Researcher: How can a small helical binder grip a surface where oily side chains lie among charges and exposed loop backbone? The target is a ubiquitin-like protease family domain-containing protein from Neoptera.

Target sequence: MNELPQRPLTETDLLKYVKKWNIRGFRGIFSRDTLPKVIHKNEKGIINLDDSSGQGTHWVAYSKRNKLVKYFDSYGDLRPPIEVEMYLSSNRGVIQYNYKRYQHMNSVNCGHLCLLFLKGEIE

Starting minibinder: SSAEEAARHNRSYDLNIKLPQYVGRGTGEEIDRFLSSLSRSDLELFAEVFEKNRGKVEPEDRERYDDVYRRFLKRKNQ

A model of the two together, with the target as the first chain:
């Protein structure tokens, strides 16, 4: 799967591949302060967790199916900001965090890994 | 309080994502500038981030991680 750009992905890149790969149930790309009030029963999305300090963008993804919310962070088992947890659990969801670190500290592929997670190729 | 706990958690998260960003892509100047901007409470939280990651650093990241950590110690001791 070498069709993804070999550079940090932008929001526009992410939307392009979500559409190209027909990722069902995708609601949108949010930041920490643009999360909707309540997550849908079945929903996928991507969140930008950068703290607006300007050093970089950190993309995370989630996939909710009924009450189970799978949360993916390529840096590994990191509990997200409280507002993200509140959103993901806002419709009776139980959050399952990923257990494995997928990204080396010197890489820029968090967006790539989010897309693979949403496509179902990684967990 | 719950609000204080939430704020501390969110700040700790922010510092947790900064470490790999600087290990991955930071210049020495950018690292030093960032460290200089941290309050004493931020420095204590960042110390916890280093402790959490000490045994988890991949071999290819080790040299950069050690550089960031040495700069952190220099700043913390100022």
């Amino acid at each position: 799967m070498n069709e993804l750009p070999q550079r940090p992905l932008t929001e526009t890149d992410l939307l392009k591949y979500v559409k190209k790969w027909n990722i069902r149930g995708f609601r949108g790309i949010f930041s920490r302060d643009t999360l909707p009030k309540v997550i849908h029963k079945n929903e996928k999305g991507i969140i930008n967790l950068d703290d607006s300090s300007g050093q970089g963008t950190h993309w995370v993804a989630y996939s909710k199916r009924n009450k189970l919310v799978k949360y993916f962070d390529s840096y590994g088992d990191l509990r997200p900001p409280i507002e993200v947890e509140m959103y993901l659990s806002s419709n009776r969801g139980v959050i399952q965090y990923n257990y494995k670190r997928y990204q080396h500290m010197n890489s820029v592929n968090c967006g790539h890994l989010c897309l693979l997670f949403l496509k179902g190729e990684i967990e | 309080s719950s609000a204080e706990e939430a704020a501390r958690h969110n700040r700790s998260y922010d510092l947790n994502i900064k470490l790999p960003q600087y290990v991955g892509r930071g210049t020495g100047e950018e690292i030093d500038r960032f460290l200089s901007s941290l309050s004493r409470s931020d420095l204590e939280l960042f110390a916890e981030v280093f402790e959490k990651n000490r045994g988890k650093v991949e071999p290819e990241d080790r040299e950069r991680y050690d550089d960031v950590y040495r700069r952190f110690l220099k700043r913390k001791n100022q």

Modeller: It needs to cover the oily patches while giving buried polar groups partners. Every structure here is a computer model, and every effect on binding is predicted from those models, not measured.

Researcher: The first trial gives the binder asparagine in place of Pro20 and arginine in place of Lys56. Pro20 rests on target Tyr75 and Met105; Lys56 has no steady partner.

Modeller: The modelled interface improves, and both mutations enter the running best. Asn20 keeps the packing and hydrogen-bonds to target Arg101. Arg56 hydrogen-bonds to the backbone of target Tyr75 and Tyr99, which may outweigh its proximity to the positive Arg101. Either mutation could be responsible.

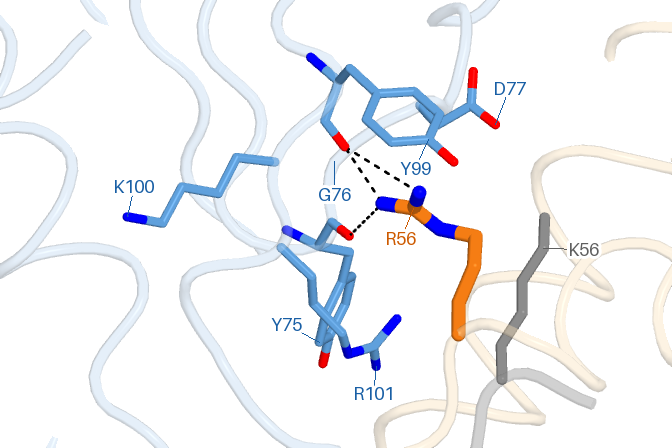
Arginine (orange) in place of Lys56 (gray), with target residues including Tyr75, Tyr99 and Arg101 in blue. In every panel, a dashed line is a polar contact in that particular model; some don't hold up in repeat predictions, and the text doesn't count them.

Researcher: What about lysine in place of Arg33, glutamine in place of Asn53 and leucine in place of Asp61? Arg33 has no steady contact, Asn53 grazes target Arg101 and Met105, and Asp61 hydrogen-bonds to that methionine's backbone.

Modeller: Together they are predicted to be harmful. Leu61 touches target Met105 without the hydrogen bond, and the others hold nothing. The blame cannot be assigned.

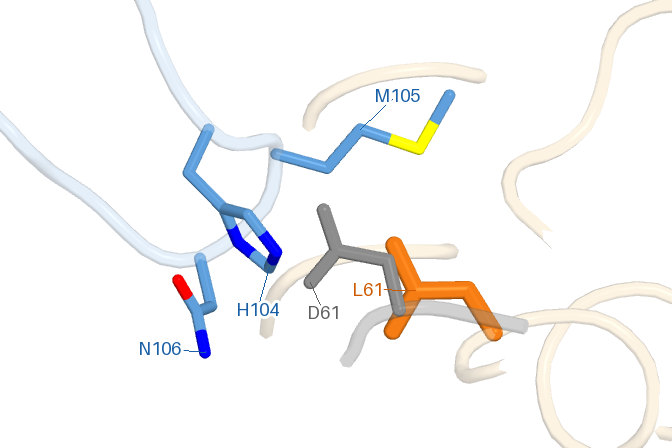
Leucine in place of Asp61, by target His104, Met105 and Asn106.

Researcher: Next come asparagine in place of Arg11, lysine in place of Arg25 and histidine in place of Arg56. Arg11 brushes target Ser52; Arg25 and Arg56 bond to target backbone.

Modeller: The modelled interface deteriorates. Asn11 and Lys25 lack steady partners, and His56 only leans on target Arg101. Arginine's reach and multiple hydrogen-bond donors are probably missed.

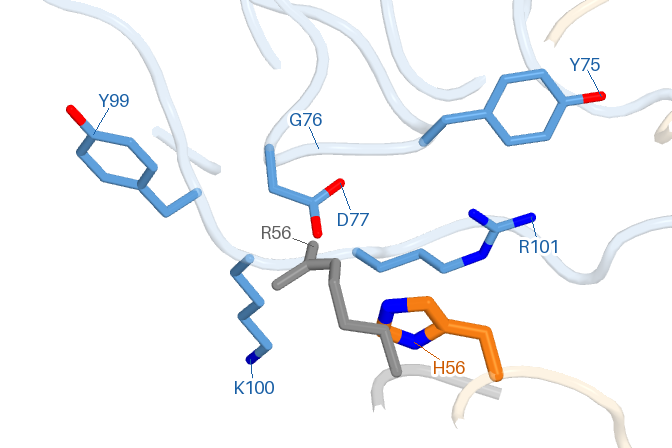
Histidine in place of Arg56, near target Tyr75, Tyr99 and Arg101.

Researcher: And isoleucine in place of Asn20, tyrosine in place of Arg25 and isoleucine in place of Lys52? The originals hydrogen-bond to target Arg101, Ser107 and Asp77, respectively.

Modeller: That set is predicted to be harmful. Ile20 still packs, but those bonds all vanish, suggesting that hydrophobic bulk cannot stand in for them.

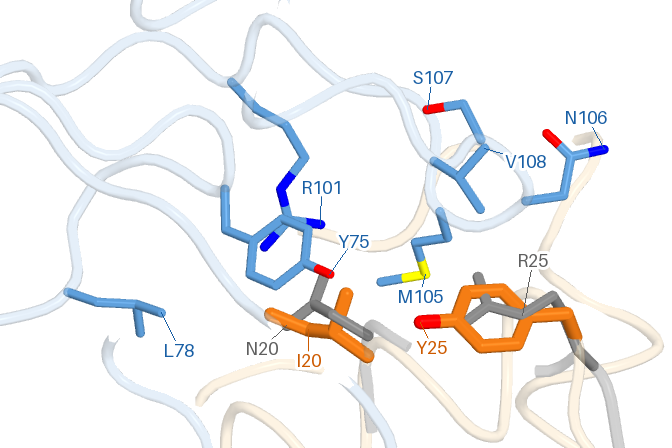
Isoleucine in place of Asn20 and tyrosine in place of Arg25, near target Tyr75, Arg101 and Ser107.

Researcher: Consider lysine in place of Leu19, glutamate in place of Arg56 and phenylalanine in place of Tyr65. Leu19 has no steady contact, Arg56 grips target backbone, and Tyr65 skims target Met105.

Modeller: The modelled interface deteriorates sharply. Lys19 forms a salt bridge with target Asp77 but sits near Arg101, while Glu56 and Phe65 engage nothing. Glutamate cannot donate hydrogen bonds as arginine does, a likely cost.

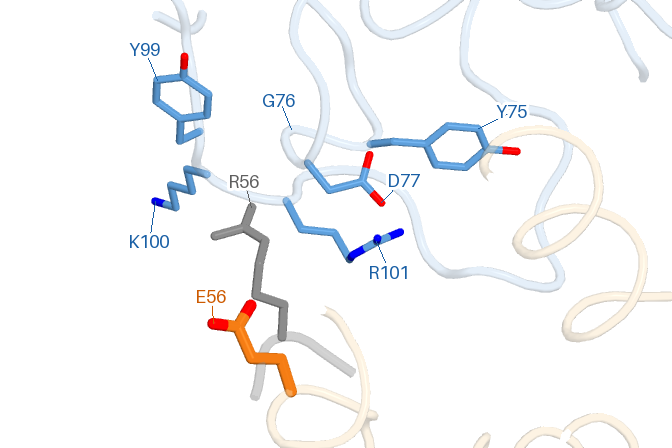
Glutamate in place of Arg56, near target Tyr75, Asp77 and Tyr99.

Researcher: What of leucine in place of Asp61, target Met105's partner, with methionine in place of Val68, which has none?

Modeller: The pair is predicted to be harmless, without earning a place in the running best. Leu61 lies against target His104, Met105 and Asn106, perhaps offsetting the lost bond. Met68 makes no steady contact.

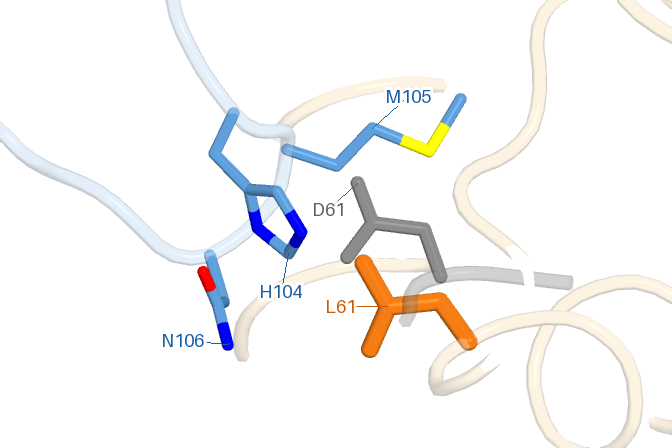
Leucine in place of Asp61, beside target His104, Met105 and Asn106.

Researcher: Now take aspartate in place of Ala6, which touches target Ile82, and glutamate in place of Arg64, which has no steady partner.

Modeller: The prediction is that they are harmful. Asp6 still meets target Ile82, and Glu64 grazes Asn106. A charge against an oily side chain may be costly; binder Arg56 also loses a backbone bond.

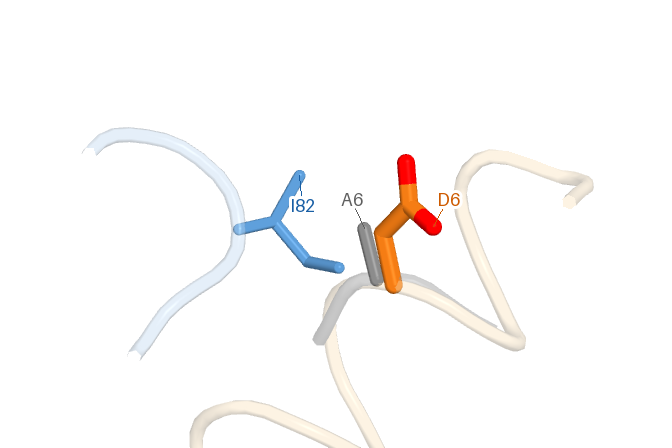
Aspartate in place of Ala6, against target Ile82.

Researcher: How about histidine in place of Lys18, isoleucine in place of Asn20 and glutamate in place of Arg64? Lys18 bonds to target Ser53, Asn20 to Arg101, and Arg64 to nothing.

Modeller: The modelled interface deteriorates. His18 hydrogen-bonds to target Asp51 and Ser53, but Ile20 again forfeits the Arg101 bond, a possible cause. Glu64 remains unpaired.

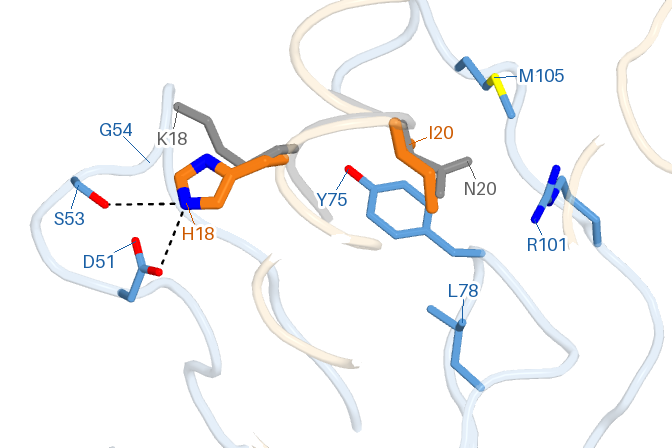
Histidine in place of Lys18 and isoleucine in place of Asn20, near target Asp51, Ser53 and Arg101.

Researcher: Then there is tryptophan in place of Gln21 with valine in place of Asn53. Both originals only brush the target, around Gln55 and Arg101 respectively.

Modeller: They are predicted to be harmless, and the running best stands. Trp21 finds no steady partner, while Val53 meets target Asp77. Gains and losses elsewhere may cancel.

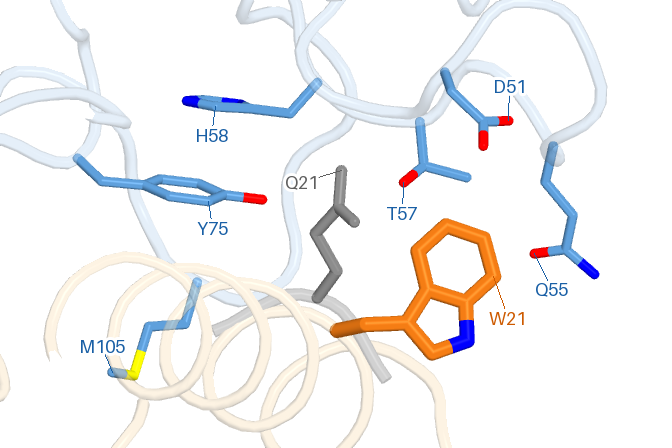
Tryptophan in place of Gln21, near target Asp51, Gln55 and Tyr75.

Researcher: What follows from alanine in place of Val49, leucine in place of Asp61 and lysine in place of Arg71? Only Asp61 steadily touches the target, at Met105.

Modeller: The modelled interface improves greatly, and all three join the running best. Leu61 packs against target Met105; the others remain out of contact. Elsewhere, binder His9, Asn10 and Tyr13 gain contacts with target Arg79, Ile82 and Tyr71, respectively. The binder may sit better overall, but Leu61's mixed history prevents crediting it alone.

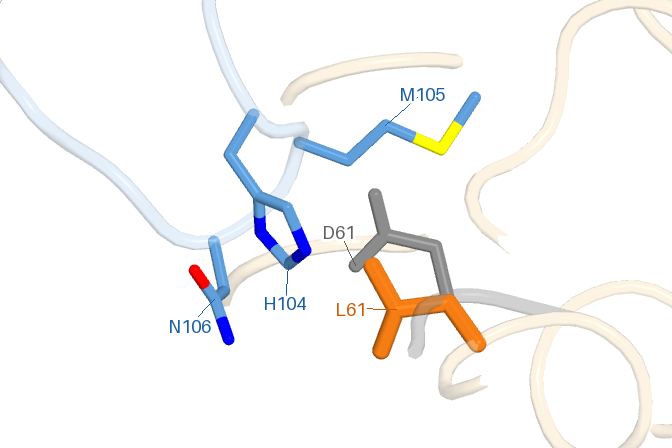
Leucine in place of Asp61, next to target His104, Met105 and Asn106.

Researcher: Take phenylalanine in place of Lys52, tyrosine in place of Asn53 and valine in place of Leu61. The originals now engage target Asp77, Arg101 and Met105, respectively.

Modeller: These are predicted to be very harmful. Tyr53 and Val61 touch target Met105, while Phe52 hardly reaches Asp77. Losing the hydrogen bonds from binder positions 52 and 53 plausibly contributes.

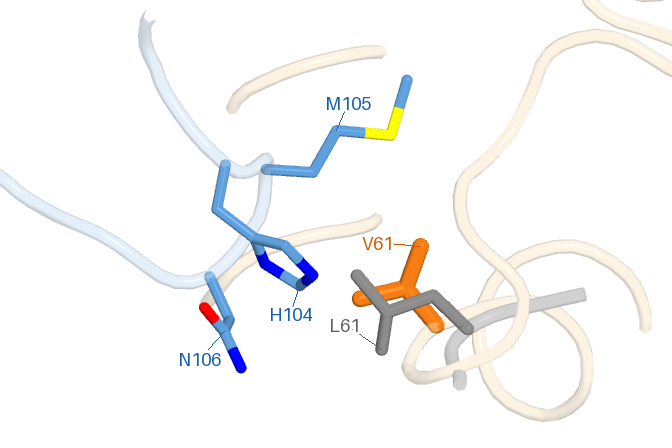
Valine in place of Leu61, by target His104, Met105 and Asn106.

Researcher: What happens with proline in place of Asn20 and lysine in place of Arg56, which bond to target Arg101 and the Tyr75 and Tyr99 backbone, respectively?

Modeller: The modelled interface deteriorates badly. The binder shifts, and neither restored residue keeps a steady contact. This supports the first trial's pair as anchors, without separating them.

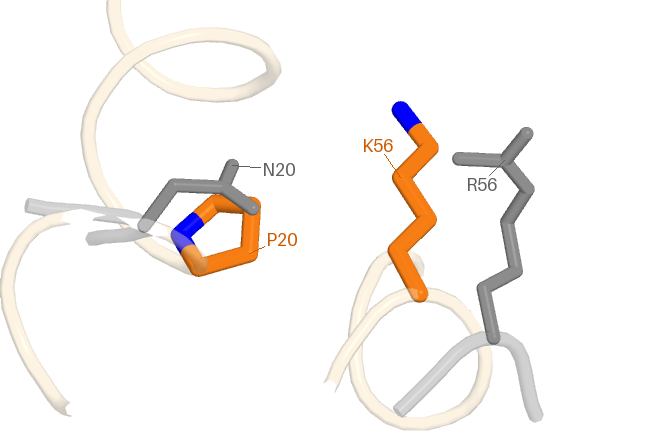
Lysine in place of Arg56 and proline in place of Asn20, with the old binder laid onto the new pose and no target residue close enough to draw.

Researcher: And glutamate in place of Asn53, which bonds to target Arg101, plus alanine in place of Glu60, which skims target His104?

Modeller: The combination is predicted to be harmful. Glu53 gains a salt bridge with target Arg101, and Ala60 loses touch. Binder Asn10, Tyr13 and Lys18 shed contacts, so the local gain may come at the expense of overall fit.

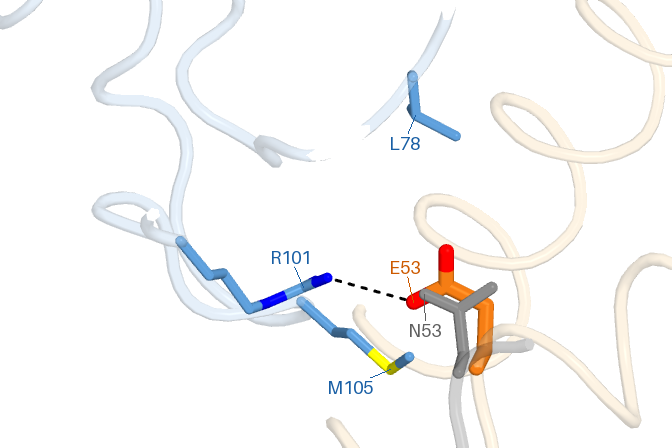
Glutamate in place of Asn53, near target Leu78, Arg101 and Met105.

Researcher: Consider proline in place of Ile17, which lies against target His58 and Tyr75, and glutamate in place of Lys52, which holds target Asp77.

Modeller: They are predicted to be severely harmful, and no reliable bound arrangement emerges. Proline may distort the first helix, and glutamate could repel the aspartate.

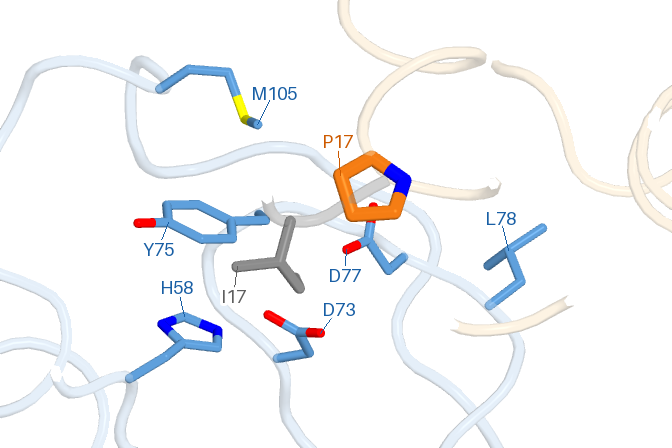
Proline in place of Ile17, near target His58 and Tyr75.

Researcher: What about threonine in place of Ala6, beside target Ile82, and tyrosine in place of Lys18, now salt-bridged to target Asp51?

Modeller: Here the modelled interface deteriorates. Thr6 keeps its contact, but Tyr18 merely brushes target Gln55. The missing charge pair is a reasonable suspect.

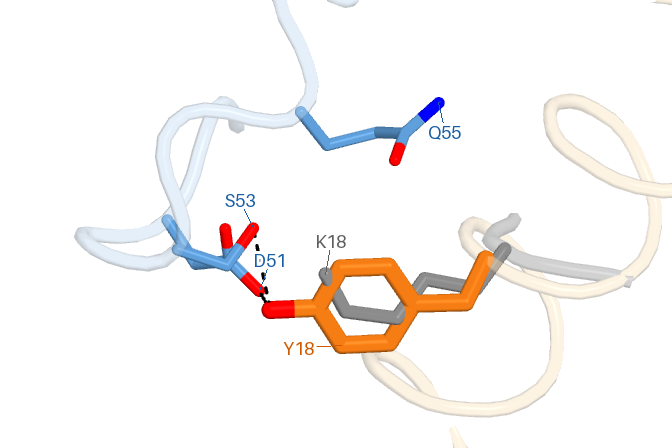
Tyrosine in place of Lys18, near target Asp51, Ser53 and Gln55.

Researcher: Next are tyrosine in place of Asp14, isoleucine in place of Tyr22 and leucine in place of Val23. Asp14 salt-bridges target Arg32; the others rest on target Gln55 and Met105.

Modeller: The set is predicted to be very harmful, leaving no trustworthy placement. Removing the salt bridge may matter, though altered packing could too.

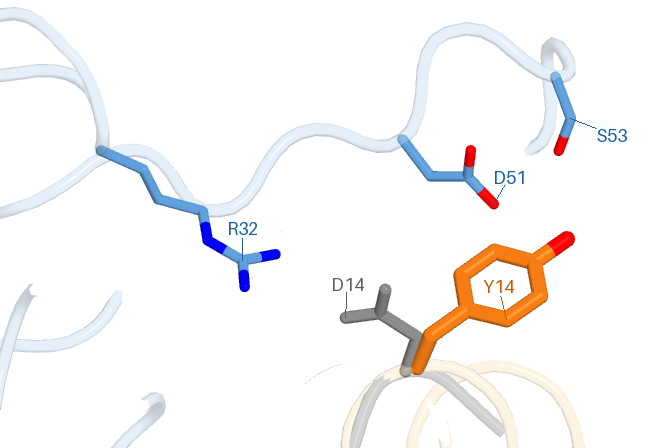
Tyrosine in place of Asp14, with the variant laid onto the earlier pose near target Arg32 and Asp51.

Researcher: How about arginine in place of Asn10, tryptophan in place of Tyr13 and aspartate in place of Leu61? Asn10 bonds to target Ile82 and Glu83, Tyr13 to Tyr71 and Asp73 amid hydrophobic packing, and Leu61 touches Met105.

Modeller: The modelled interface deteriorates drastically, with no dependable docking. Earlier designs accommodate Asp61, so suspicion falls on the bulkier Arg10 and Trp13.

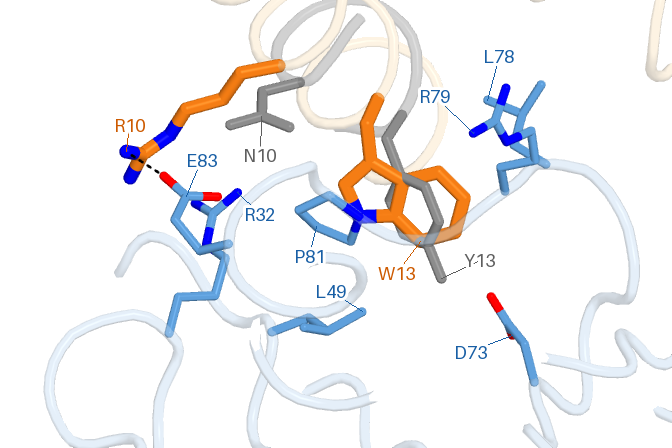
Tryptophan in place of Tyr13 and arginine in place of Asn10, near target Leu49, Asp73, Pro81 and Glu83.

Researcher: And glutamine in place of Gly24 with tyrosine in place of Leu61? Gly24 grazes target Met105 and Asn106, while Leu61 rests on the methionine.

Modeller: Both together are predicted to be strongly harmful. Gln24 bonds to target Met105's backbone and Tyr61 meets Asn106, but binder Tyr13 loses its hydrogen bonds. Added bulk may lever the helix out of position.

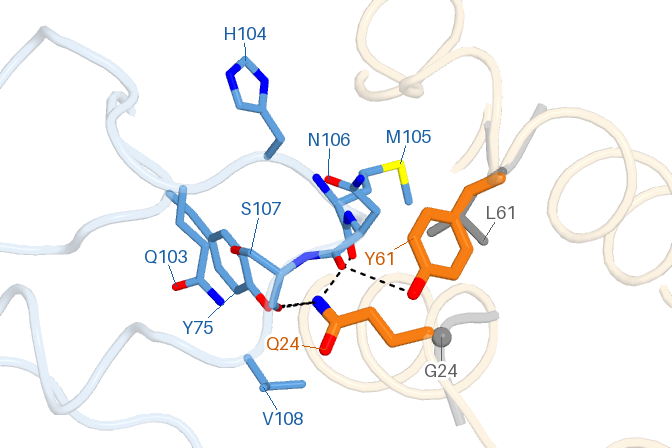
Glutamine in place of Gly24 and tyrosine in place of Leu61, near target Met105 and Asn106, with the old binder laid onto the new pose.

Researcher: Which design is best overall?

Modeller: The tenth trial's, carrying Asn20, Ala49, Arg56, Leu61 and Lys71. Its interface is confidently modelled, and its predicted binding is far better than the starting design's.

Final sequence: SSAEEAARHNRSYDLNIKLNQYVGRGTGEEIDRFLSSLSRSDLELFAEAFEKNRGRVEPELRERYDDVYRKFLKRKNQ

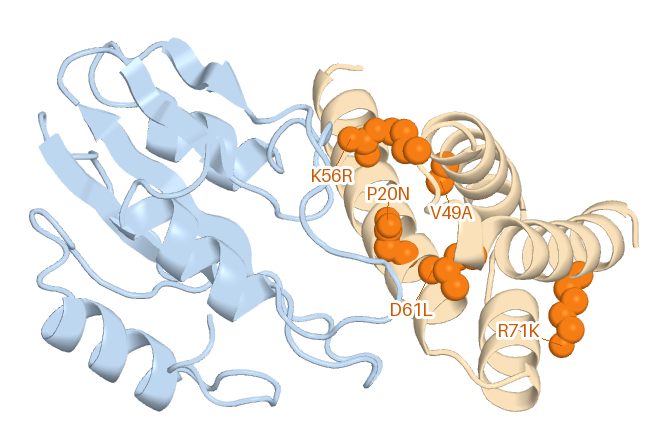
The final complex, with the target pale blue, the binder pale orange and side chains that differ from the start as orange spheres.

Researcher: So what does this target want?

Modeller: The predictions favor a first helix with His9 and Asn10 bonding along the target's Arg79 to Glu83 stretch, Tyr13 combining ring packing with hydrogen bonds, and hydrophobic Ile17 against target His58 and Tyr75. Binder Asp14 and Lys18 complement the charges of target Arg32 and Asp51.

They also favor asparagine at binder position 20 for target Arg101, and long donors, Arg25, Lys52 and Arg56, for exposed target backbone. Binder Val23 and Leu61 offer moderate hydrophobic cover for target Met105.

They disfavor trading those polar anchors for oily groups, making positions 52 or 56 acidic, putting proline at 17, and crowding 10, 13, 24 or 61. Since mutations come in groups, each single-position preference remains an inference.